# Substitutions in a nanobody against Ribonuclease P protein component 1

A lone tryptophan ended the chain of the target, Ribonuclease P protein component 1, offering a broad aromatic surface at a site that also included strands bearing lysines. All structures and effects described here were the expectations of a structure prediction model, and real binding may differ.

Target sequence: MSITPENLVRHELIGLRVEIKKSTNSSQVGLKGVVIDESYKTLKIEVKFGEKTIPKENVIFIFTIPNGTKVQVNGKVLLGRPEDRVKKKLARW

Starting nanobody: QVQLQESGGGLVQAGGSLRLSCTTSGFKFSDSVVSWFRQAPGEEREFVGAISVGGGYTDYADSVKGRFTISRDNAKNTFYLQMNSLKTEDTAVYYCAATDGDVVVINDPDFYDYWGQGTQVTVSS

Modelled complex:
Amino acid sequence: MSITPENLVRHELIGLRVEIKKSTNSSQVGLKGVVIDESYKTLKIEVKFGEKTIPKENVIFIFTIPNGTKVQVNGKVLLGRPEDRVKKKLARW
Amino acid sequence: QVQLQESGGGLVQAGGSLRLSCTTSGFKFSDSVVSWFRQAPGEEREFVGAISVGGGYTDYADSVKGRFTISRDNAKNTFYLQMNSLKTEDTAVYYCAATDGDVVVINDPDFYDYWGQGTQVTVSS
Repeated sequence: MSITPENLVRHELIGLRVEIKKSTNSSQVGLKGVVIDESYKTLKIEVKFGEKTIPKENVIFIFTIPNGTKVQVNGKVLLGRPEDRVKKKLARW
Repeated sequence: QVQLQESGGGLVQAGGSLRLSCTTSGFKFSDSVVSWFRQAPGEEREFVGAISVGGGYTDYADSVKGRFTISRDNAKNTFYLQMNSLKTEDTAVYYCAATDGDVVVINDPDFYDYWGQGTQVTVSS
């Protein structure tokens, strides 16, 4: 199933373009890249000069899905592996 | 009670400028994505632009890029739309909108929980 804003939180994130808009670690703000891997608590992002591992919980992301739509996501809702998130329902959706 | 109120609309000649303000209360403004939409008669509501939590990210509809600028003032719980080089096709009712949701499709009005009542902008030739 193609990724949509509605299923993004329950979808695997690998391949999505991402930018960090807010973080408790200020050095991460403004990083842009593509998600290349994911763990329970982190995203690995390919950036201009290498790779960065970004915590999910304390970060506000903007994802760009394939059709160009931009979605701002509080990383706390991305905790867990994709296979576990597939079964979650979010109160706000 | 959440309130959003637009101000600054009016009549302006093509090529002119206008500044809209949206004053807000009743929600945590600093944690909110805020946006401007517009609607001309007989048309669907159109995304104009948005500014993210923290103010560092802005996005604009292609039709207004380079002419319109969104800003926010967290101390005043207010955000603005500066409209320059106005064209007759910019004529519409302009709405401010906000959400503090954890997931926001930035250009989709369905993701905004709070709306103003609208202010008319009319651009004459």

Numbering ran sequentially along each chain, without an antibody scheme. Every substitution was in the nanobody, and each trial was built on and compared with the incumbent, the best design so far.

## Trial 1: Y57->W, V103->W, V104->E, I106->Y

Y57 lay against target K21, I62 and K70, and V103 against V73 and W93, while V104 and I106 paired backbones with target Q72 and K70. The substitutions were expected to reduce affinity. No reliable pose emerged; larger rings may have crowded the paired strands.

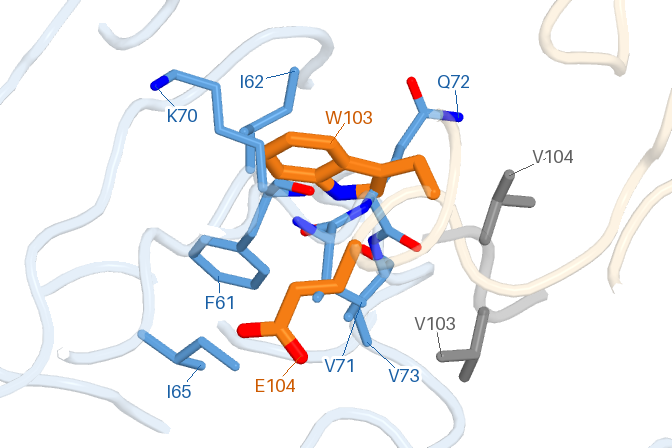
V103->W and V104->E overlaid on the earlier pose near target V71, Q72 and V73, with old side chains gray, new ones orange and target residues blue. Dashes in these pictures mark polar contacts in a single prediction; some don't hold up in repeat predictions, and the text doesn't count them.

## Trial 2: S52->H, G56->Y, G101->W, I106->H

S52 and G56 grazed target K21, G101 grazed R92, and I106 rested on K70 and Q72. Predicted affinity fell. The variant could not be placed confidently, perhaps because three small residues had become bulky.

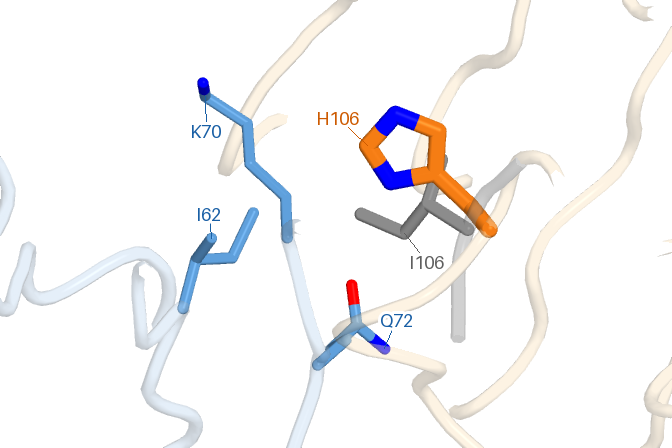
I106->H overlaid on the earlier pose near target I62, K70 and Q72.

## Trial 3: G101->D, V103->F

G101 skimmed target R92, and V103 contacted V73 and W93. This pair was expected to reduce affinity. Its placement was uncertain; lost glycine flexibility or an oversized ring could have been responsible.

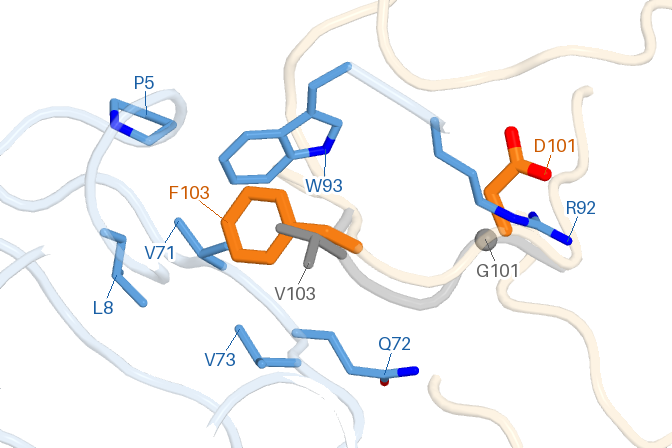
G101->D and V103->F overlaid on the earlier pose near target V73, R92 and W93.

## Trial 4: S52->G, D102->S, V105->L, F111->I

D102 paired backbones with target N74 and formed a salt bridge with K76. S52 brushed target K21 and Q72, V105 met P5 and V71, and F111 met W93. Reduced affinity was predicted, without a dependable pose. Removing the charge facing K76 was one possible cause.

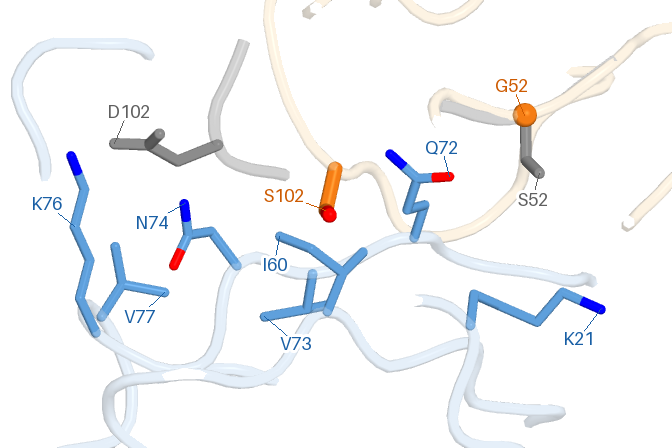
D102->S and S52->G overlaid on the earlier pose near target K21, N74 and K76.

## Trial 5: D59->E, D102->E

D59 lightly touched target K70, while D102 engaged N74, K76 and V77. Lengthening both acids was expected to reduce affinity. The contacts were unresolved, but with charge preserved, reach probably mattered.

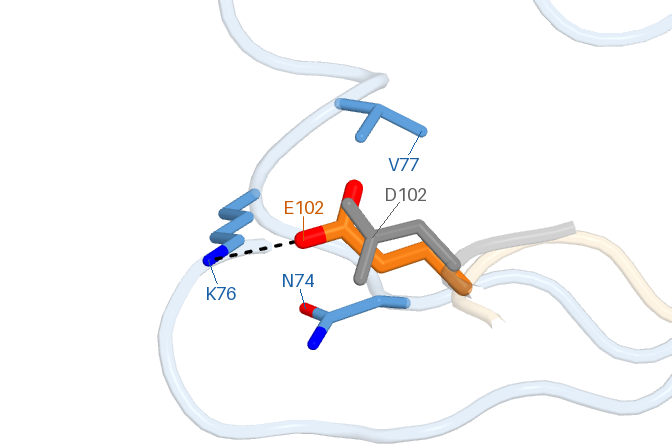
D102->E beside target N74, K76 and V77.

## Trial 6: V33->I, F111->Y

V33 grazed target Q72, and F111 leaned on W93. The pair was expected to enhance affinity, and this variant became the incumbent. I33 still only grazed Q72, whereas Y111 hydrogen-bonded to target E6, suggesting that the added hydroxyl helped. Binder I106 also gained contact with target I62, while V105 lost V71.

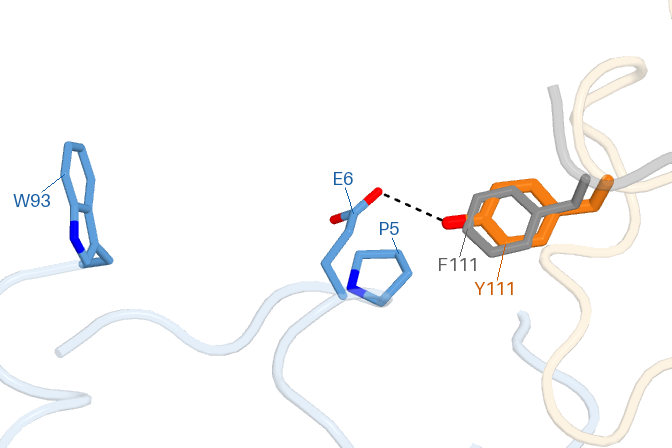
F111->Y beside target P5, E6 and W93.

## Trial 7: V53->E, V105->E

V53 skimmed target K21, and V105 sat against P5. Predicted affinity dropped sharply. No pose was trustworthy, but pressing a carboxylate against nonpolar proline would plausibly have been costly.

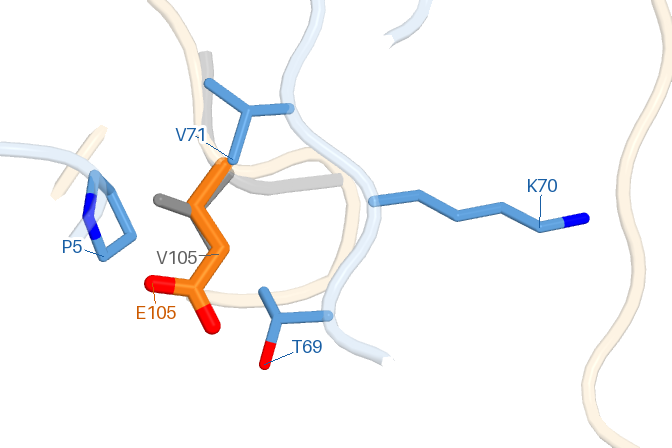
V105->E near target P5, K70 and V71.

## Trial 8: S30->G, I33->F, Y57->Q, D102->T

S30 and I33 brushed target K22 and Q72, Y57 contacted I62, and D102 held N74, K76 and V77. The set was expected to reduce affinity greatly. Placement was unclear, though losing both the salt bridge and the tyrosine's packing may have contributed.

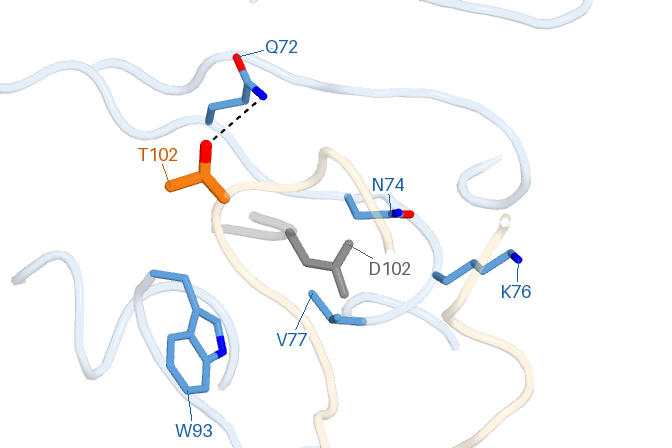
D102->T near target N74, K76 and V77.

## Trial 9: S30->T, Y57->F, V104->L, I106->A

S30 grazed target K22, Y57 met I62, V104 paired with Q72, and I106 covered I62, K70 and Q72. A large reduction in affinity was predicted, with no settled pose. Alanine may have been too small to replace the isoleucine's packing.

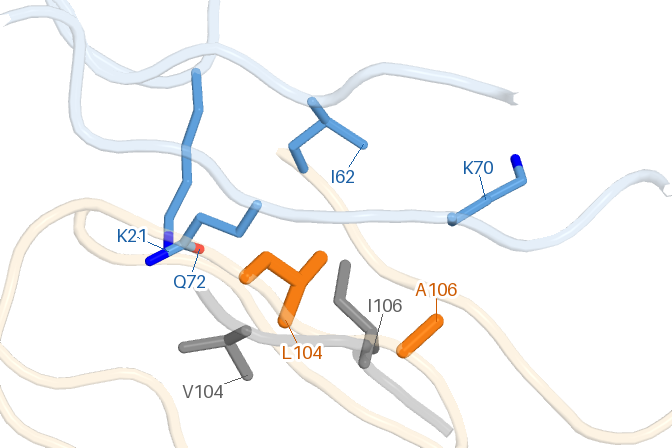
V104->L and I106->A overlaid on the earlier pose near target I62, K70 and Q72.

## Trial 10: I33->V, S52->K

I33 lightly touched target Q72, and S52 lay against K21. These substitutions were expected to reduce affinity severely. The geometry was uncertain, but a new lysine beside target K21 suggested crowding or charge repulsion.

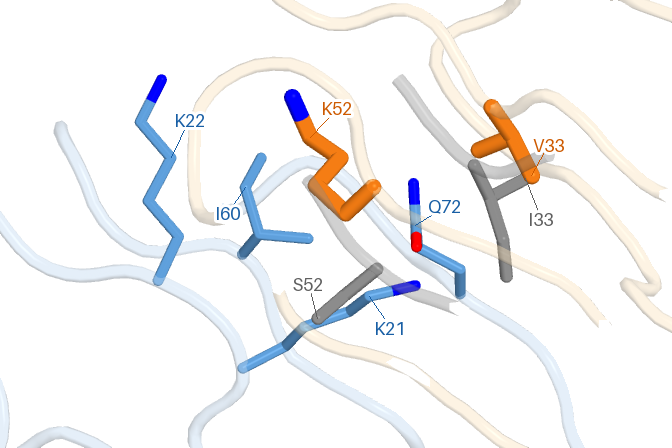
S52->K and I33->V near target K21 and Q72.

## Trial 11: D100->E, V103->I, V104->I

D100 had by now no stable target contact, V103 touched target V73, and V104 paired with Q72. The prediction was reduced affinity. Without a reliable pose, contacts could not explain it.

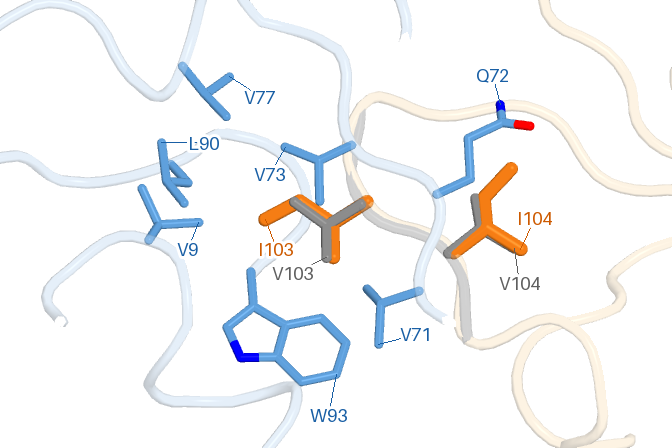
V103->I and V104->I near target V9, Q72 and V73.

## Trial 12: S52->G, T99->S, V103->I, V104->I

S52 rested on target K21, T99 lacked a steady partner, and the valines contacted target V73 and Q72. This combination was expected to enhance affinity and was carried forward. I103 reached target V9 and V77, while I104 kept the backbone bond. Better hydrophobic filling was plausible, but both isoleucines had also appeared in trial 11, so the accompanying substitutions evidently mattered.

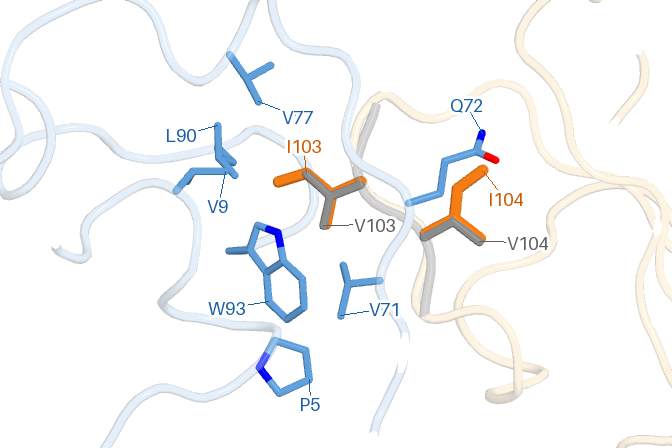
V103->I and V104->I near target V9, Q72 and V77.

## Trial 13: G56->S, T58->I

G56 skimmed target K21, and T58 made no lasting contact. Predicted affinity was about unchanged, so the incumbent stayed. S56 hydrogen-bonded to the target K21 backbone and Y111 gained a backbone hydrogen bond with R92, to no apparent net benefit.

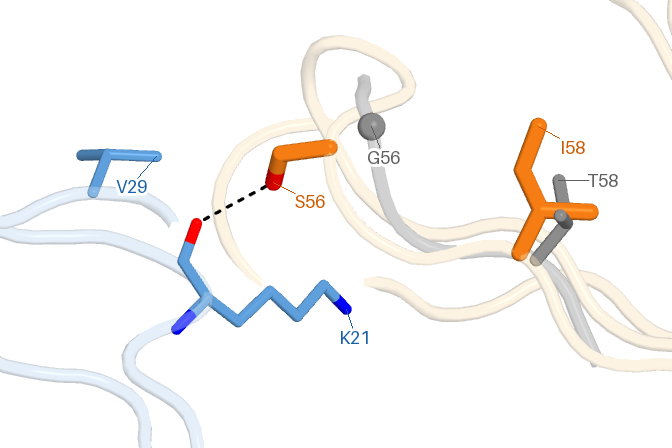
G56->S and T58->I near target K21 and V29.

## Trial 14: F29->S, G56->S

F29 had no steady target partner, and G56 grazed target K21. Enhanced affinity was predicted, and both substitutions were kept. S56 again bonded to the K21 backbone. Since that bond had not sufficed in trial 13, F29->S may have helped indirectly, or T58->I may have masked a benefit.

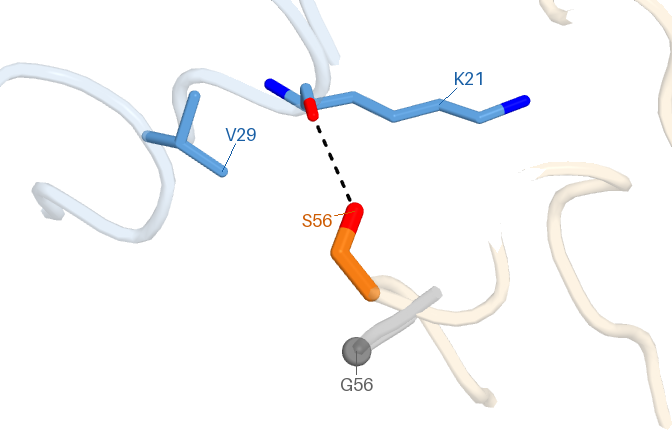
G56->S near target K21 and V29.

## Trial 15: Y57->Q, D110->F

Y57 spread across target E19, K21 and I62, while D110 brushed R92. The pair was expected to reduce affinity. F110 gained a backbone hydrogen bond with R92, but Q57 retained only K21, and binder D31 and S32 lost backbone hydrogen bonds with target Q72 and K21. The ring's broad packing was probably missed.

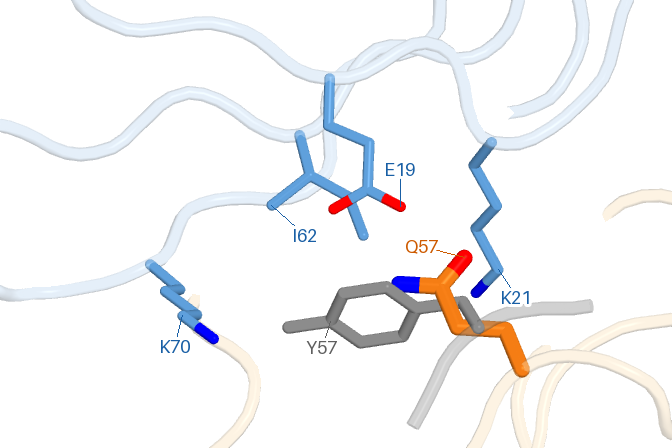
Y57->Q beside target E19, K21 and I62.

## Trial 16: S56->G, D110->R

S56 bonded to the target K21 backbone, and D110 grazed R92. Expected affinity held roughly level, leaving the incumbent in place. G56 had no stable contact and R110 only skimmed target E6, suggesting that the serine's bond was dispensable.

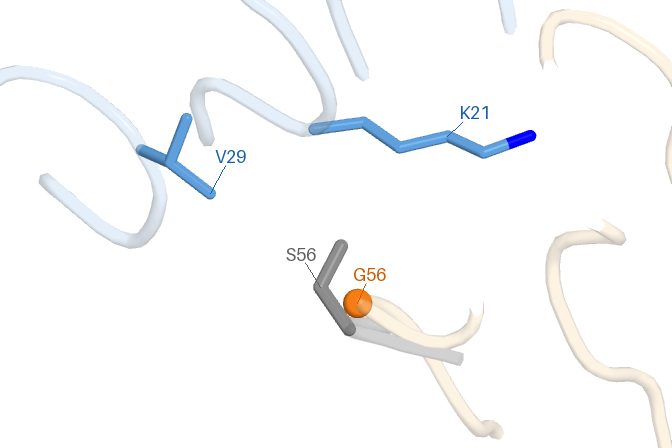
S56->G near target K21 and V29.

## Trial 17: K28->T, D100->E, Y112->A

None of these three residues touched the target consistently. Their replacement was expected to enhance affinity greatly, giving a new incumbent. The new residues also lacked steady contacts. Elsewhere, binder D31 and N107 gained hydrogen bonds with target K21 and G68, and I33 settled against Q72, while S30 and S32 lost bonds with target K22 and K21. The loops may have rearranged, but no single substitution could be credited.

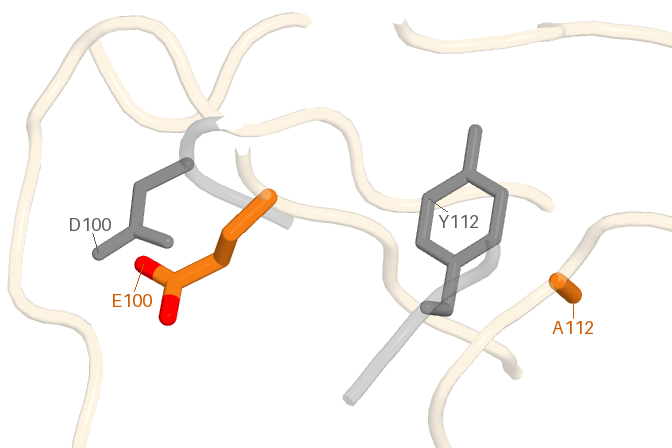
D100->E and Y112->A, with no target residue near enough to draw.

## Trial 18: S56->Q, Y111->V

S56 now only grazed target K21, whereas Y111 lay against P5, E6 and W93 and hydrogen-bonded to E6. Predicted affinity declined. Q56 brushed target K21 and K22, and V111 had no steady contact, probably because valine lacked both the reach and the hydroxyl.

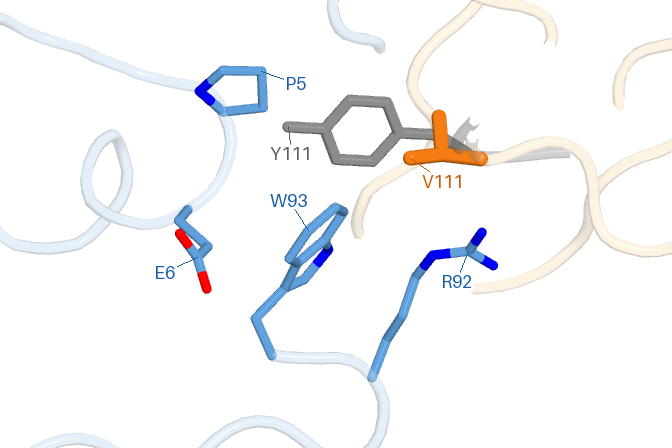
Y111->V near target P5, E6 and W93.

## Trial 19: D31->Q, I104->L

D31 made backbone hydrogen bonds with target K21 and Q72, touched I60 and formed a salt bridge with K22; I104 paired with and rested on Q72. Little change in affinity was expected, and the incumbent remained. Q31 traded the salt bridge for K22 packing and another K21 hydrogen bond, perhaps an even exchange. L104 preserved the Q72 contacts, and binder I103 regained target V77.

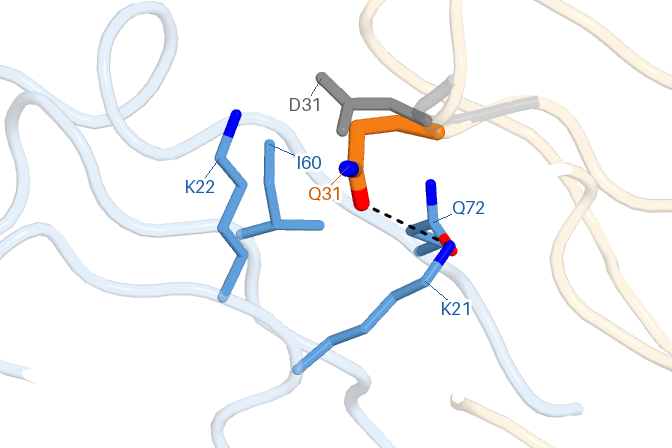
D31->Q beside target K21, K22, I60 and Q72.

## The final design

The best design came from trial 17 and also carried the substitutions of trials 6, 12 and 14. It had a confidently modelled interface and far higher predicted affinity than the start.

Final nanobody: QVQLQESGGGLVQAGGSLRLSCTTSGFTSSDSIVSWFRQAPGEEREFVGAIGVGGSYTDYADSVKGRFTISRDNAKNTFYLQMNSLKTEDTAVYYCAASEGDIIVINDPDYADYWGQGTQVTVSS

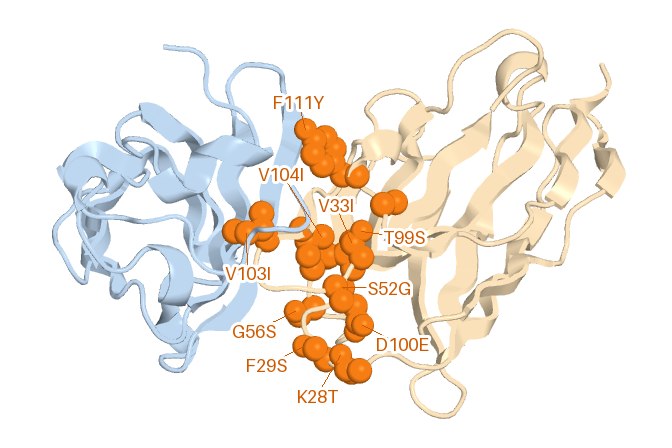
The final complex, with the target pale blue, the binder pale orange and side chains that differed from the start as orange spheres.

## What the target wanted from a binder

The predictions favored a CDR3 loop running along the target strand, with binder positions 102, 104 and 106 pairing backbones with N74, Q72 and K70. Aspartate suited 102, opposite target K76. Branched hydrophobic residues suited 103 through 106, covering target P5, V9, I62 and W93, and tyrosine at 111 combined packing with a bond to E6.

Outside CDR3, the favored design placed tyrosine at 57 against target K21 and I62, and aspartate at 59 opposite K70. Either aspartate or glutamate served at 31, and positions without direct contact also appeared to matter.

The predictions disfavored variants with aromatic rings at 103 or 106, alanine at 106, glutamate at 105, large residues at 52, replacements for D102, or no ring at 57 or 111. Because every trial combined substitutions, each of these preferences remained an inference.